# Nanobody variants against a GIY-YIG nuclease family protein

The surface this nanobody covers brings together several strand residues, the end of a helix and the loop that follows it. It belongs to a GIY-YIG nuclease family protein from Gammaproteobacteria. All structures and binding outcomes here are computer predictions, not measurements.

Target sequence: MNWHVYIIRASDDSLYTGITTDVERRFQEHQQASSGIKGGRGAKFFYGRQPVDIVYQETGHDRRSASRREAAIKKMSRQQKQRLVLGQNVPGNDVR

Starting nanobody: QVQLQESGGGLVQAGGSLRLSCAASGSTSSIHAMGWYRQAPGKEREFVAAINRSDYILYRDSVKGRFTISRDNAKNTVYLQMNSLKPEDTAVYYCAAIFLGFGGSEAYWGQGTQVTVSS

Predicted complex (target, then binder):
């Protein structure tokens, strides 16, 4: 099964990282959480934030590699995540 | 696969303004982000500003509030409005188109346009 690592920009400009097999379905679940629907599958992160757009995706993962990548991205600073989202080697945050 | 055509550079006095343009043609539908880098003589190329396909924008800290990046999707063109220019902004400005691939990113570069800010 093909796993995706994704980053969503939220309404407060924060960046949410997750993994899923179906990015469109997962985005809709997060939308439901942001609209106040109880008992849904969306992350608590969106209880006070709206998901605005998917700003980054990685395909071709299996479950283990997606989970490792998700954990690595979650350890990144906001600036590091911003640069990842742009696909860029930018000053101050890139070790390349 | 993609061609980038830059314009708008020139000579300007400190405090002045310039607007750079970068039009992309060819295989543009797969572009993830477009942006601007600059390189002064004897220095490394440095990031200035970029915008991705979801309108996510990042600026180098030293240009925040002075420079504005924008995009016209109908023309596949990005712009850099540069206000309150300083002599330290003098450089060759390069447009970049960024593609995401499996395992990494790849950049295609424009020819560069000279920006010279006199004191």
């Amino acid at each position: 099964m093909n796993w995706h690592v994704y980053i969503i920009r939220a309404s407060d400009d924060s960046l949410y990282t997750g993994i899923t097999t179906d990015v469109e379905r997962r985005f809709q679940e997060h939308q439901q959480a942001s609209s106040g629907i109880k008992g849904g599958r969306g992350a608590k992160f969106f209880y006070g934030r709206q998901p605005v757009d998917i700003v980054y995706q990685e395909t071709g993962h299996d479950r283990r590699s997606a989970s490792r990548r998700e954990a690595a991205i979650k350890k990144m600073s906001r600036q590091q995540k911003q640069r990842l989202v742009l696909g860029q080697n930018v000053p101050g945050n890139d070790v390349r | 696969q993609v061609q980038l055509q830059e314009s708008g550079g020139g000579l300007v006095q400190a405090g002045g303004s310039l607007r750079l343009s970068c039009a992309a043609s060819g295989s543009t539908s797969s572009i993830h982000a477009m942006g601007w880098y600059r390189q002064a003589p004897g220095k490394e190329r440095e990031f200035v500003a970029a915008i991705n396909r979801s309108d996510y924008i990042l600026y180098r800290d030293s240009v925040k509030g002075r420079f504005t990046i924008s995009r016209d999707n109908a023309k596949n063109t990005v712009y850099l409005q540069m206000n309150s220019l300083k002599p330290e902004d003098t450089a060759v400005y390069y447009c970049a188109a960024i593609f995401l691939g499996f395992g990494g990113s790849e950049a295609y570069w424009g020819q560069g346009t000279q920006v010279t800010v006199s004191s």

Residues are numbered sequentially along each chain, not by an antibody scheme. The binder's three recognition loops are called CDR1, CDR2 and CDR3.

## G103R

Q: Binder Gly103, in CDR3, has no steady contact with the target. What happens with arginine there?

A: Predicted affinity is about the same, so glycine stays. Arg103 forms a backbone-to-backbone hydrogen bond with target Thr59, bonds to the Gly60 backbone and rests against His61. The cost of ordering a long, flexible side chain may offset these contacts.

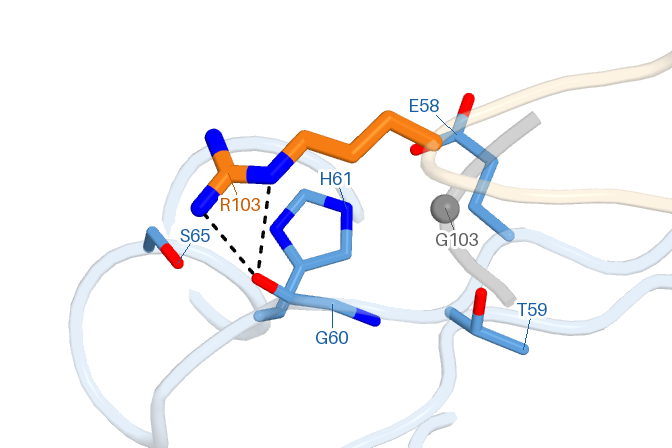
G103R near target Thr59, Gly60 and His61 (blue), with the old residue (gray) overlaid on the pose of the new one (orange). Throughout, dashed lines are the polar contacts of just the one model drawn; only those that persist from model to model count as bonds in the text.

## Y56H

Q: Binder Tyr56, in CDR2, lies against target Arg9, Gln82, Val85 and Leu86 and hydrogen-bonds to Gln82. How does histidine compare?

A: It comes out behind in the prediction and is dropped. The binder cannot be placed reliably, perhaps because the smaller, more polar ring covers this partly hydrophobic patch poorly.

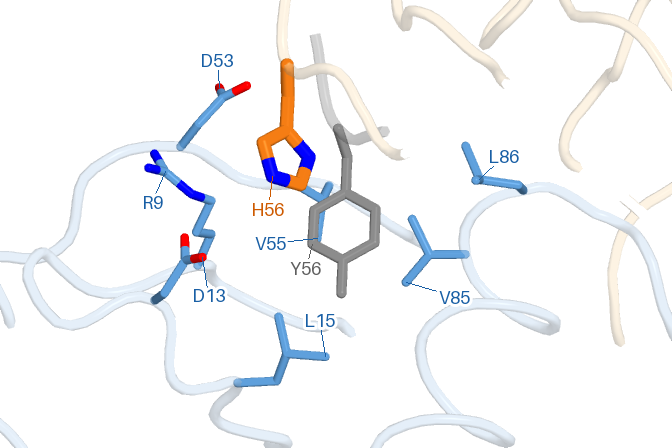
Y56H with target Arg9, Val55, Val85 and Leu86.

## G101I

Q: Binder Gly101, in CDR3, makes no lasting target contact. What does isoleucine do?

A: Predicted affinity is higher, and this becomes the best design so far. Ile101 finds no steady partner either, and binder Ser105 stops packing against target Gly87, so contacts do not explain the gain. A branched residue might restrain the loop.

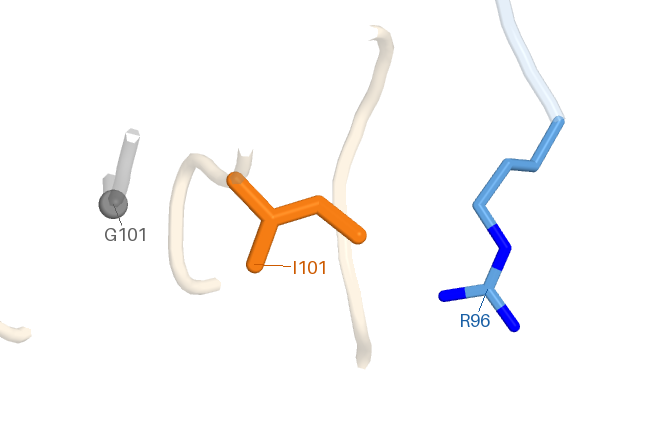
G101I with target Arg96.

## E106Y

Q: Binder Glu106, also in CDR3, has no steady partner on the target. How does tyrosine fare?

A: The prediction is roughly level, and glutamate remains. Tyr106 only grazes target Val90, probably burying too little surface to matter.

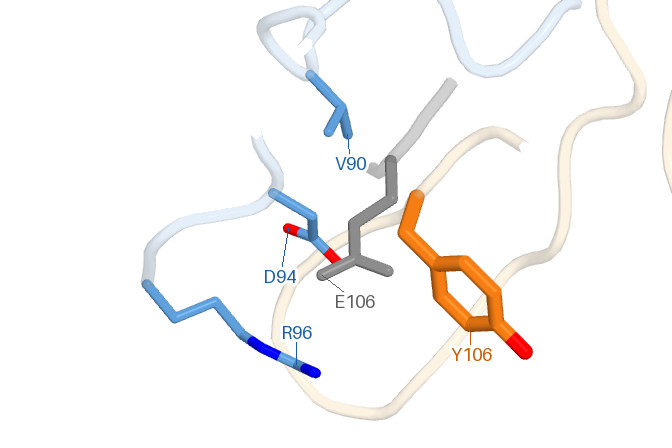
E106Y with target Val90, Asp94 and Arg96.

## H32I

Q: Binder His32, in CDR1, touches target Tyr56 and Leu86 and hydrogen-bonds to the Val85 backbone. What follows a swap to isoleucine?

A: The variant falls far behind in the prediction and is set aside. No dependable pose emerges. Isoleucine has neither a flat ring nor a side-chain hydrogen-bond donor, and either loss could matter.

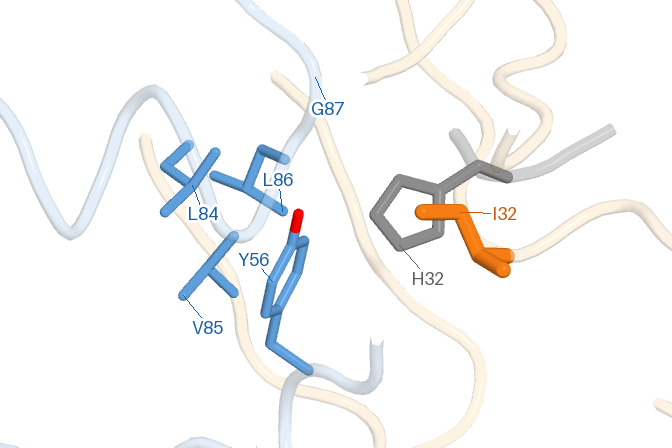
H32I with target Tyr56, Val85 and Leu86.

## H32Y

Q: What if tyrosine replaces that histidine, with its bond to target Val85 and its contacts with target Tyr56 and Leu86?

A: This variant comes out ahead in the prediction and is carried forward. Tyr32 keeps the backbone bond and lies against target Val85, Leu86 and Gly87, while binder Ala33 loses contact with Leu86. The larger ring plausibly covers the helix end better while still supplying a donor.

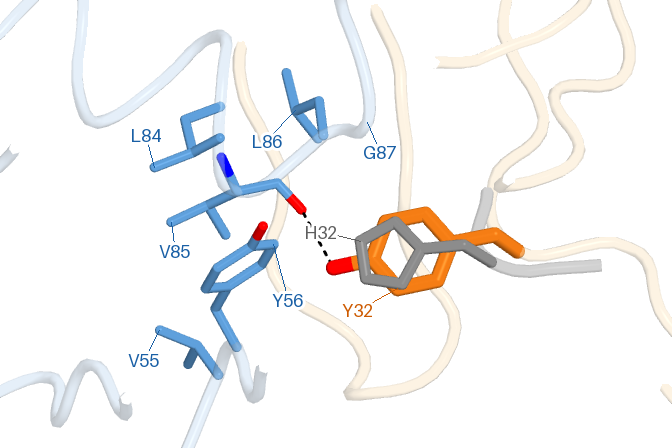
H32Y with target Val85, Leu86 and Gly87.

## A107T

Q: Binder Ala107, in CDR3, has no consistent target contact. What is the effect of threonine?

A: Predicted affinity is higher, so Thr107 joins Ile101 and Tyr32 in the best design so far. It makes no steady contact itself, but binder Phe47, in the framework, now meets target Leu86. The effect may be indirect, through a shift in how the binder sits.

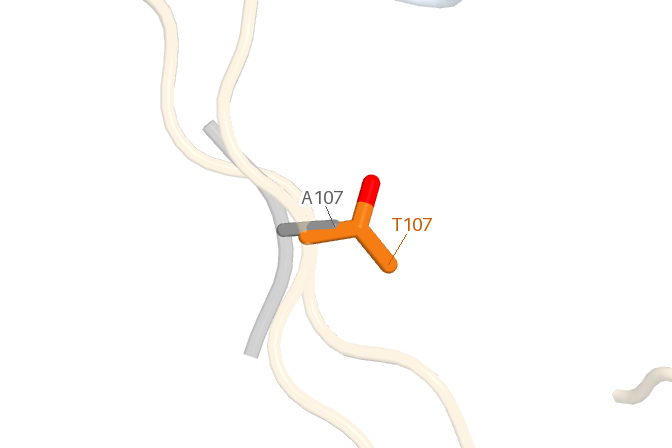
A107T, with no target residue close enough to be drawn.

## Y32S

Q: Binder Tyr32 covers target Val85, Leu86 and Gly87 and bonds to the Val85 backbone. How does serine do in its place?

A: Predicted affinity is far lower, and tyrosine stays. The binder has no reliable placement. Serine retains a hydroxyl, but it is probably too short to make the same bond or cover the same surface.

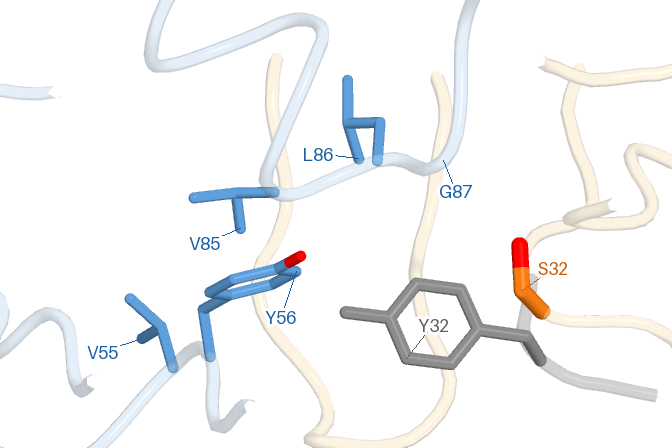
Y32S with target Val85, Leu86 and Gly87.

## G103V

Q: Binder Gly103 still lacks a steady target contact. What does valine bring?

A: Little changes in the prediction, and the swap is not kept. Val103 rests against target Asp94, but a nonpolar group probably gains little beside a charged one.

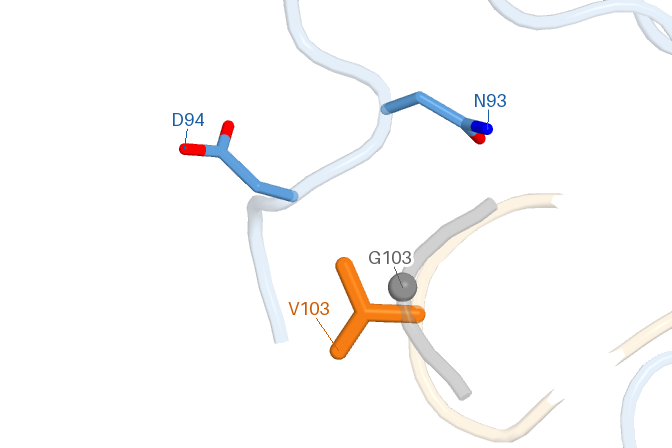
G103V with target Asn93 and Asp94.

## Y32V

Q: What happens when valine replaces binder Tyr32, which bonds to target Val85 and spans Val85 through Gly87?

A: It comes out far behind in the prediction and is discarded. The pose is uncertain. Like isoleucine, valine is branched and nonpolar, which suggests that hydrophobicity cannot stand in for a ring bearing a donor.

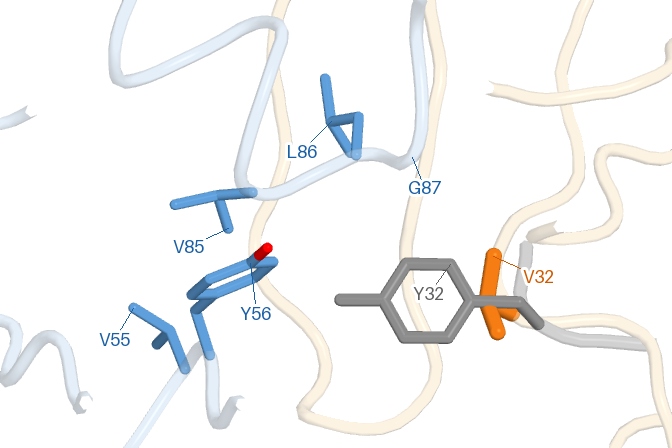
Y32V with target Val85, Leu86 and Gly87.

## Y56F

Q: Binder Tyr56 now touches target Arg9, Val55, Val85 and Leu86 and hydrogen-bonds to Gln82. How does phenylalanine compare?

A: Predicted affinity is lower, so tyrosine is retained. Phe56 sits against target Val55, Gln82, Val85 and Leu86, but the Gln82 bond and Arg9 contact are gone. The hydroxyl appears to tie the ring to the patch's polar rim.

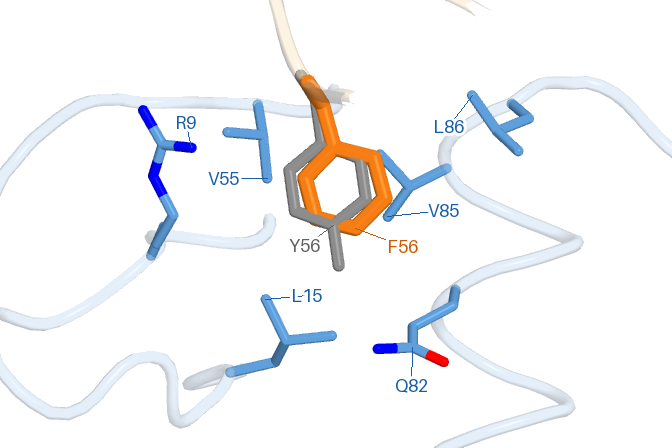
Y56F with target Arg9, Val55, Gln82, Val85 and Leu86.

## G104T

Q: Binder Gly104, in CDR3, just brushes target Asn89 and Asn93. What does threonine change?

A: The two designs are about even in the prediction, and glycine stays. Thr104 has no steady contact. Binder Ser54 gains a hydrogen bond to the target Ile54 backbone, while binder Ser105 loses its backbone bond to target Asn89; these changes may cancel.

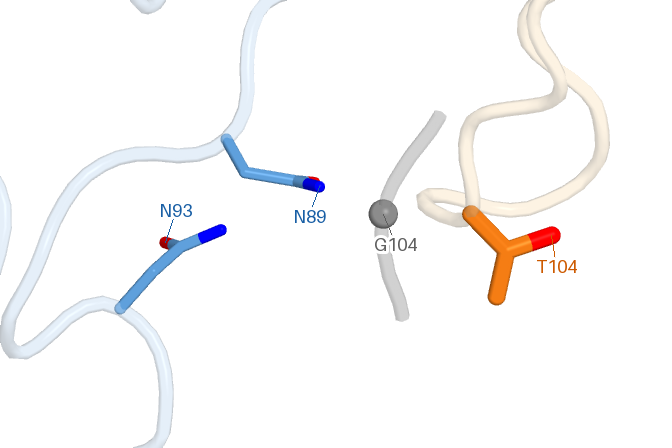
G104T with target Asn89 and Asn93.

## G104Y

Q: And if tyrosine replaces the same glycine, in light contact with target Asn89 and Asn93?

A: Predicted affinity hardly moves, so this swap is left out too. Tyr104 finds no lasting partner, and binder Ser105 again loses its backbone bond to target Asn89. The ring may simply face solvent.

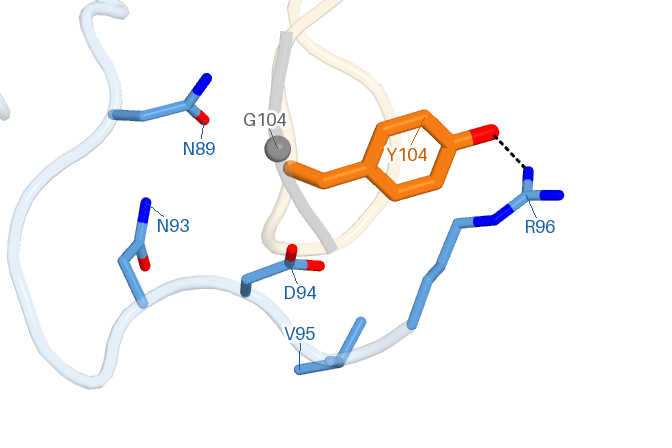
G104Y with target Asn89, Asn93 and Asp94.

## S105H

Q: Binder Ser105, in CDR3, hydrogen-bonds to the target Gly87 backbone and to Asn89, with a backbone bond to Asn89 as well. How does histidine fare?

A: The prediction puts it far behind, and serine remains. No trustworthy pose is found. The ring may be too bulky for this close approach to the target loop.

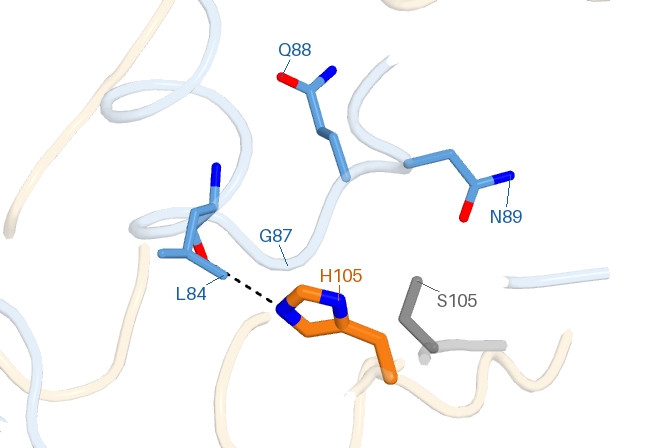
S105H with target Gly87, Gln88 and Asn89.

## I98V

Q: Binder Ile98, in CDR3, rests on target Gly87. What does a swap to valine do?

A: Predicted affinity is essentially unchanged, and isoleucine stays. Val98 still reaches Gly87, so the extra carbon seems to contribute little.

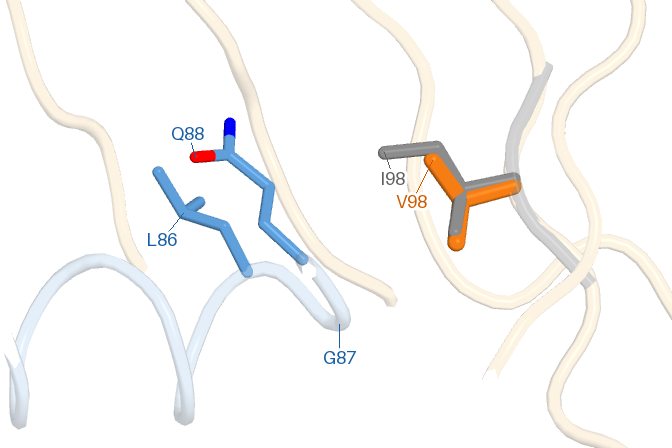
I98V with target Leu86, Gly87 and Gln88.

## L58F

Q: Binder Leu58, in CDR2, sits against target Gln82 and Leu86. What happens with phenylalanine?

A: Predicted affinity is far lower, and the swap is dropped. The binder's position becomes uncertain. Both side chains are hydrophobic, so shape is the likely cause: a rigid ring may not fit against the helix.

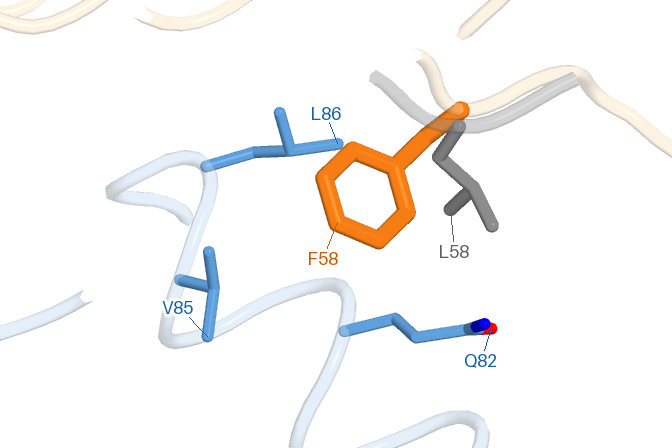
L58F with target Gln82, Val85 and Leu86.

## S105N

Q: How does asparagine compare with binder Ser105, which hydrogen-bonds to target Gly87 and Asn89?

A: It comes out about level in the prediction, so serine is kept. Asn105 bonds to the Gly87 backbone and to Asn89, though without the backbone bond to Asn89. A compact polar side chain seems sufficient.

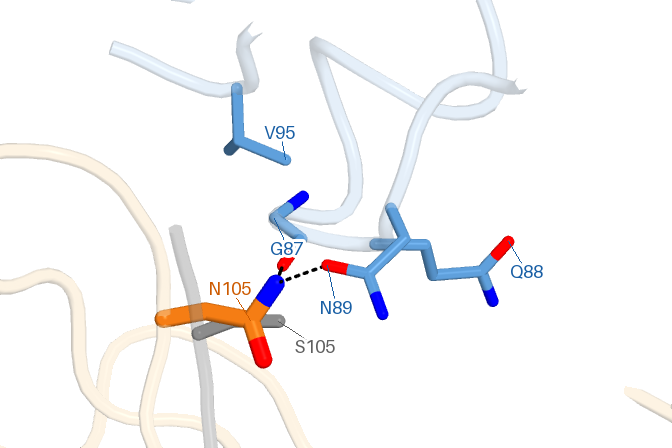
S105N with target Gly87, Gln88 and Asn89.

## H32Y, G101I and A107T together

The best design overall carries these three swaps. It comes out far ahead of the start in the prediction, and its modelled interface is moderately confident.

Final nanobody: QVQLQESGGGLVQAGGSLRLSCAASGSTSSIYAMGWYRQAPGKEREFVAAINRSDYILYRDSVKGRFTISRDNAKNTVYLQMNSLKPEDTAVYYCAAIFLIFGGSETYWGQGTQVTVSS

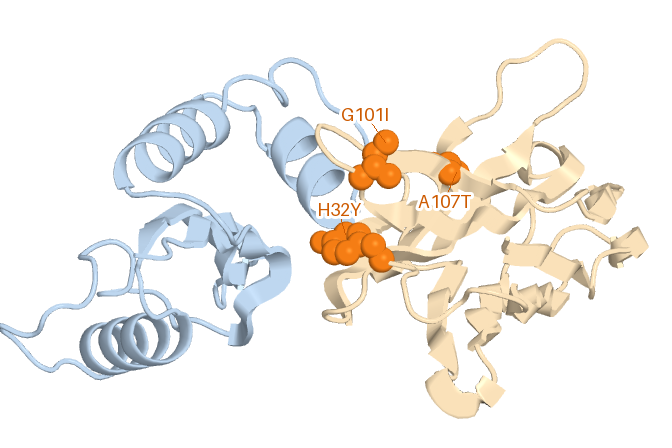
The whole final complex, with the target pale blue, the binder pale orange and the side chains changed by H32Y, G101I and A107T as orange spheres.

## What does this target want from a binder?

The predictions favor covering the helix end at target Val85 and Leu86 while hydrogen-bonding to nearby backbone and polar groups. Binder Phe47, Ala50, Asn52 and Leu58 gather around Leu86. Binder Asn52 also bonds to the target Val55 and Val85 backbones, and binder Tyr37 to target Gln88.

At binder position 32, the predictions favor a ring with a hydrogen-bond donor, tyrosine over histidine. Position 56 does best with tyrosine, apparently using both ring and hydroxyl. Position 58 suits leucine, position 105 takes a compact polar residue such as serine or asparagine, and position 98 accepts isoleucine or valine. Binder Ile101 and Thr107 are favored without steady target contacts, whereas the larger side chains tried at 103, 104 and 106 bring no clear predicted gain.

The choices to avoid in the binder, according to the predictions, are small or aliphatic residues at 32, histidine or phenylalanine at 56, phenylalanine at 58 and histidine at 105.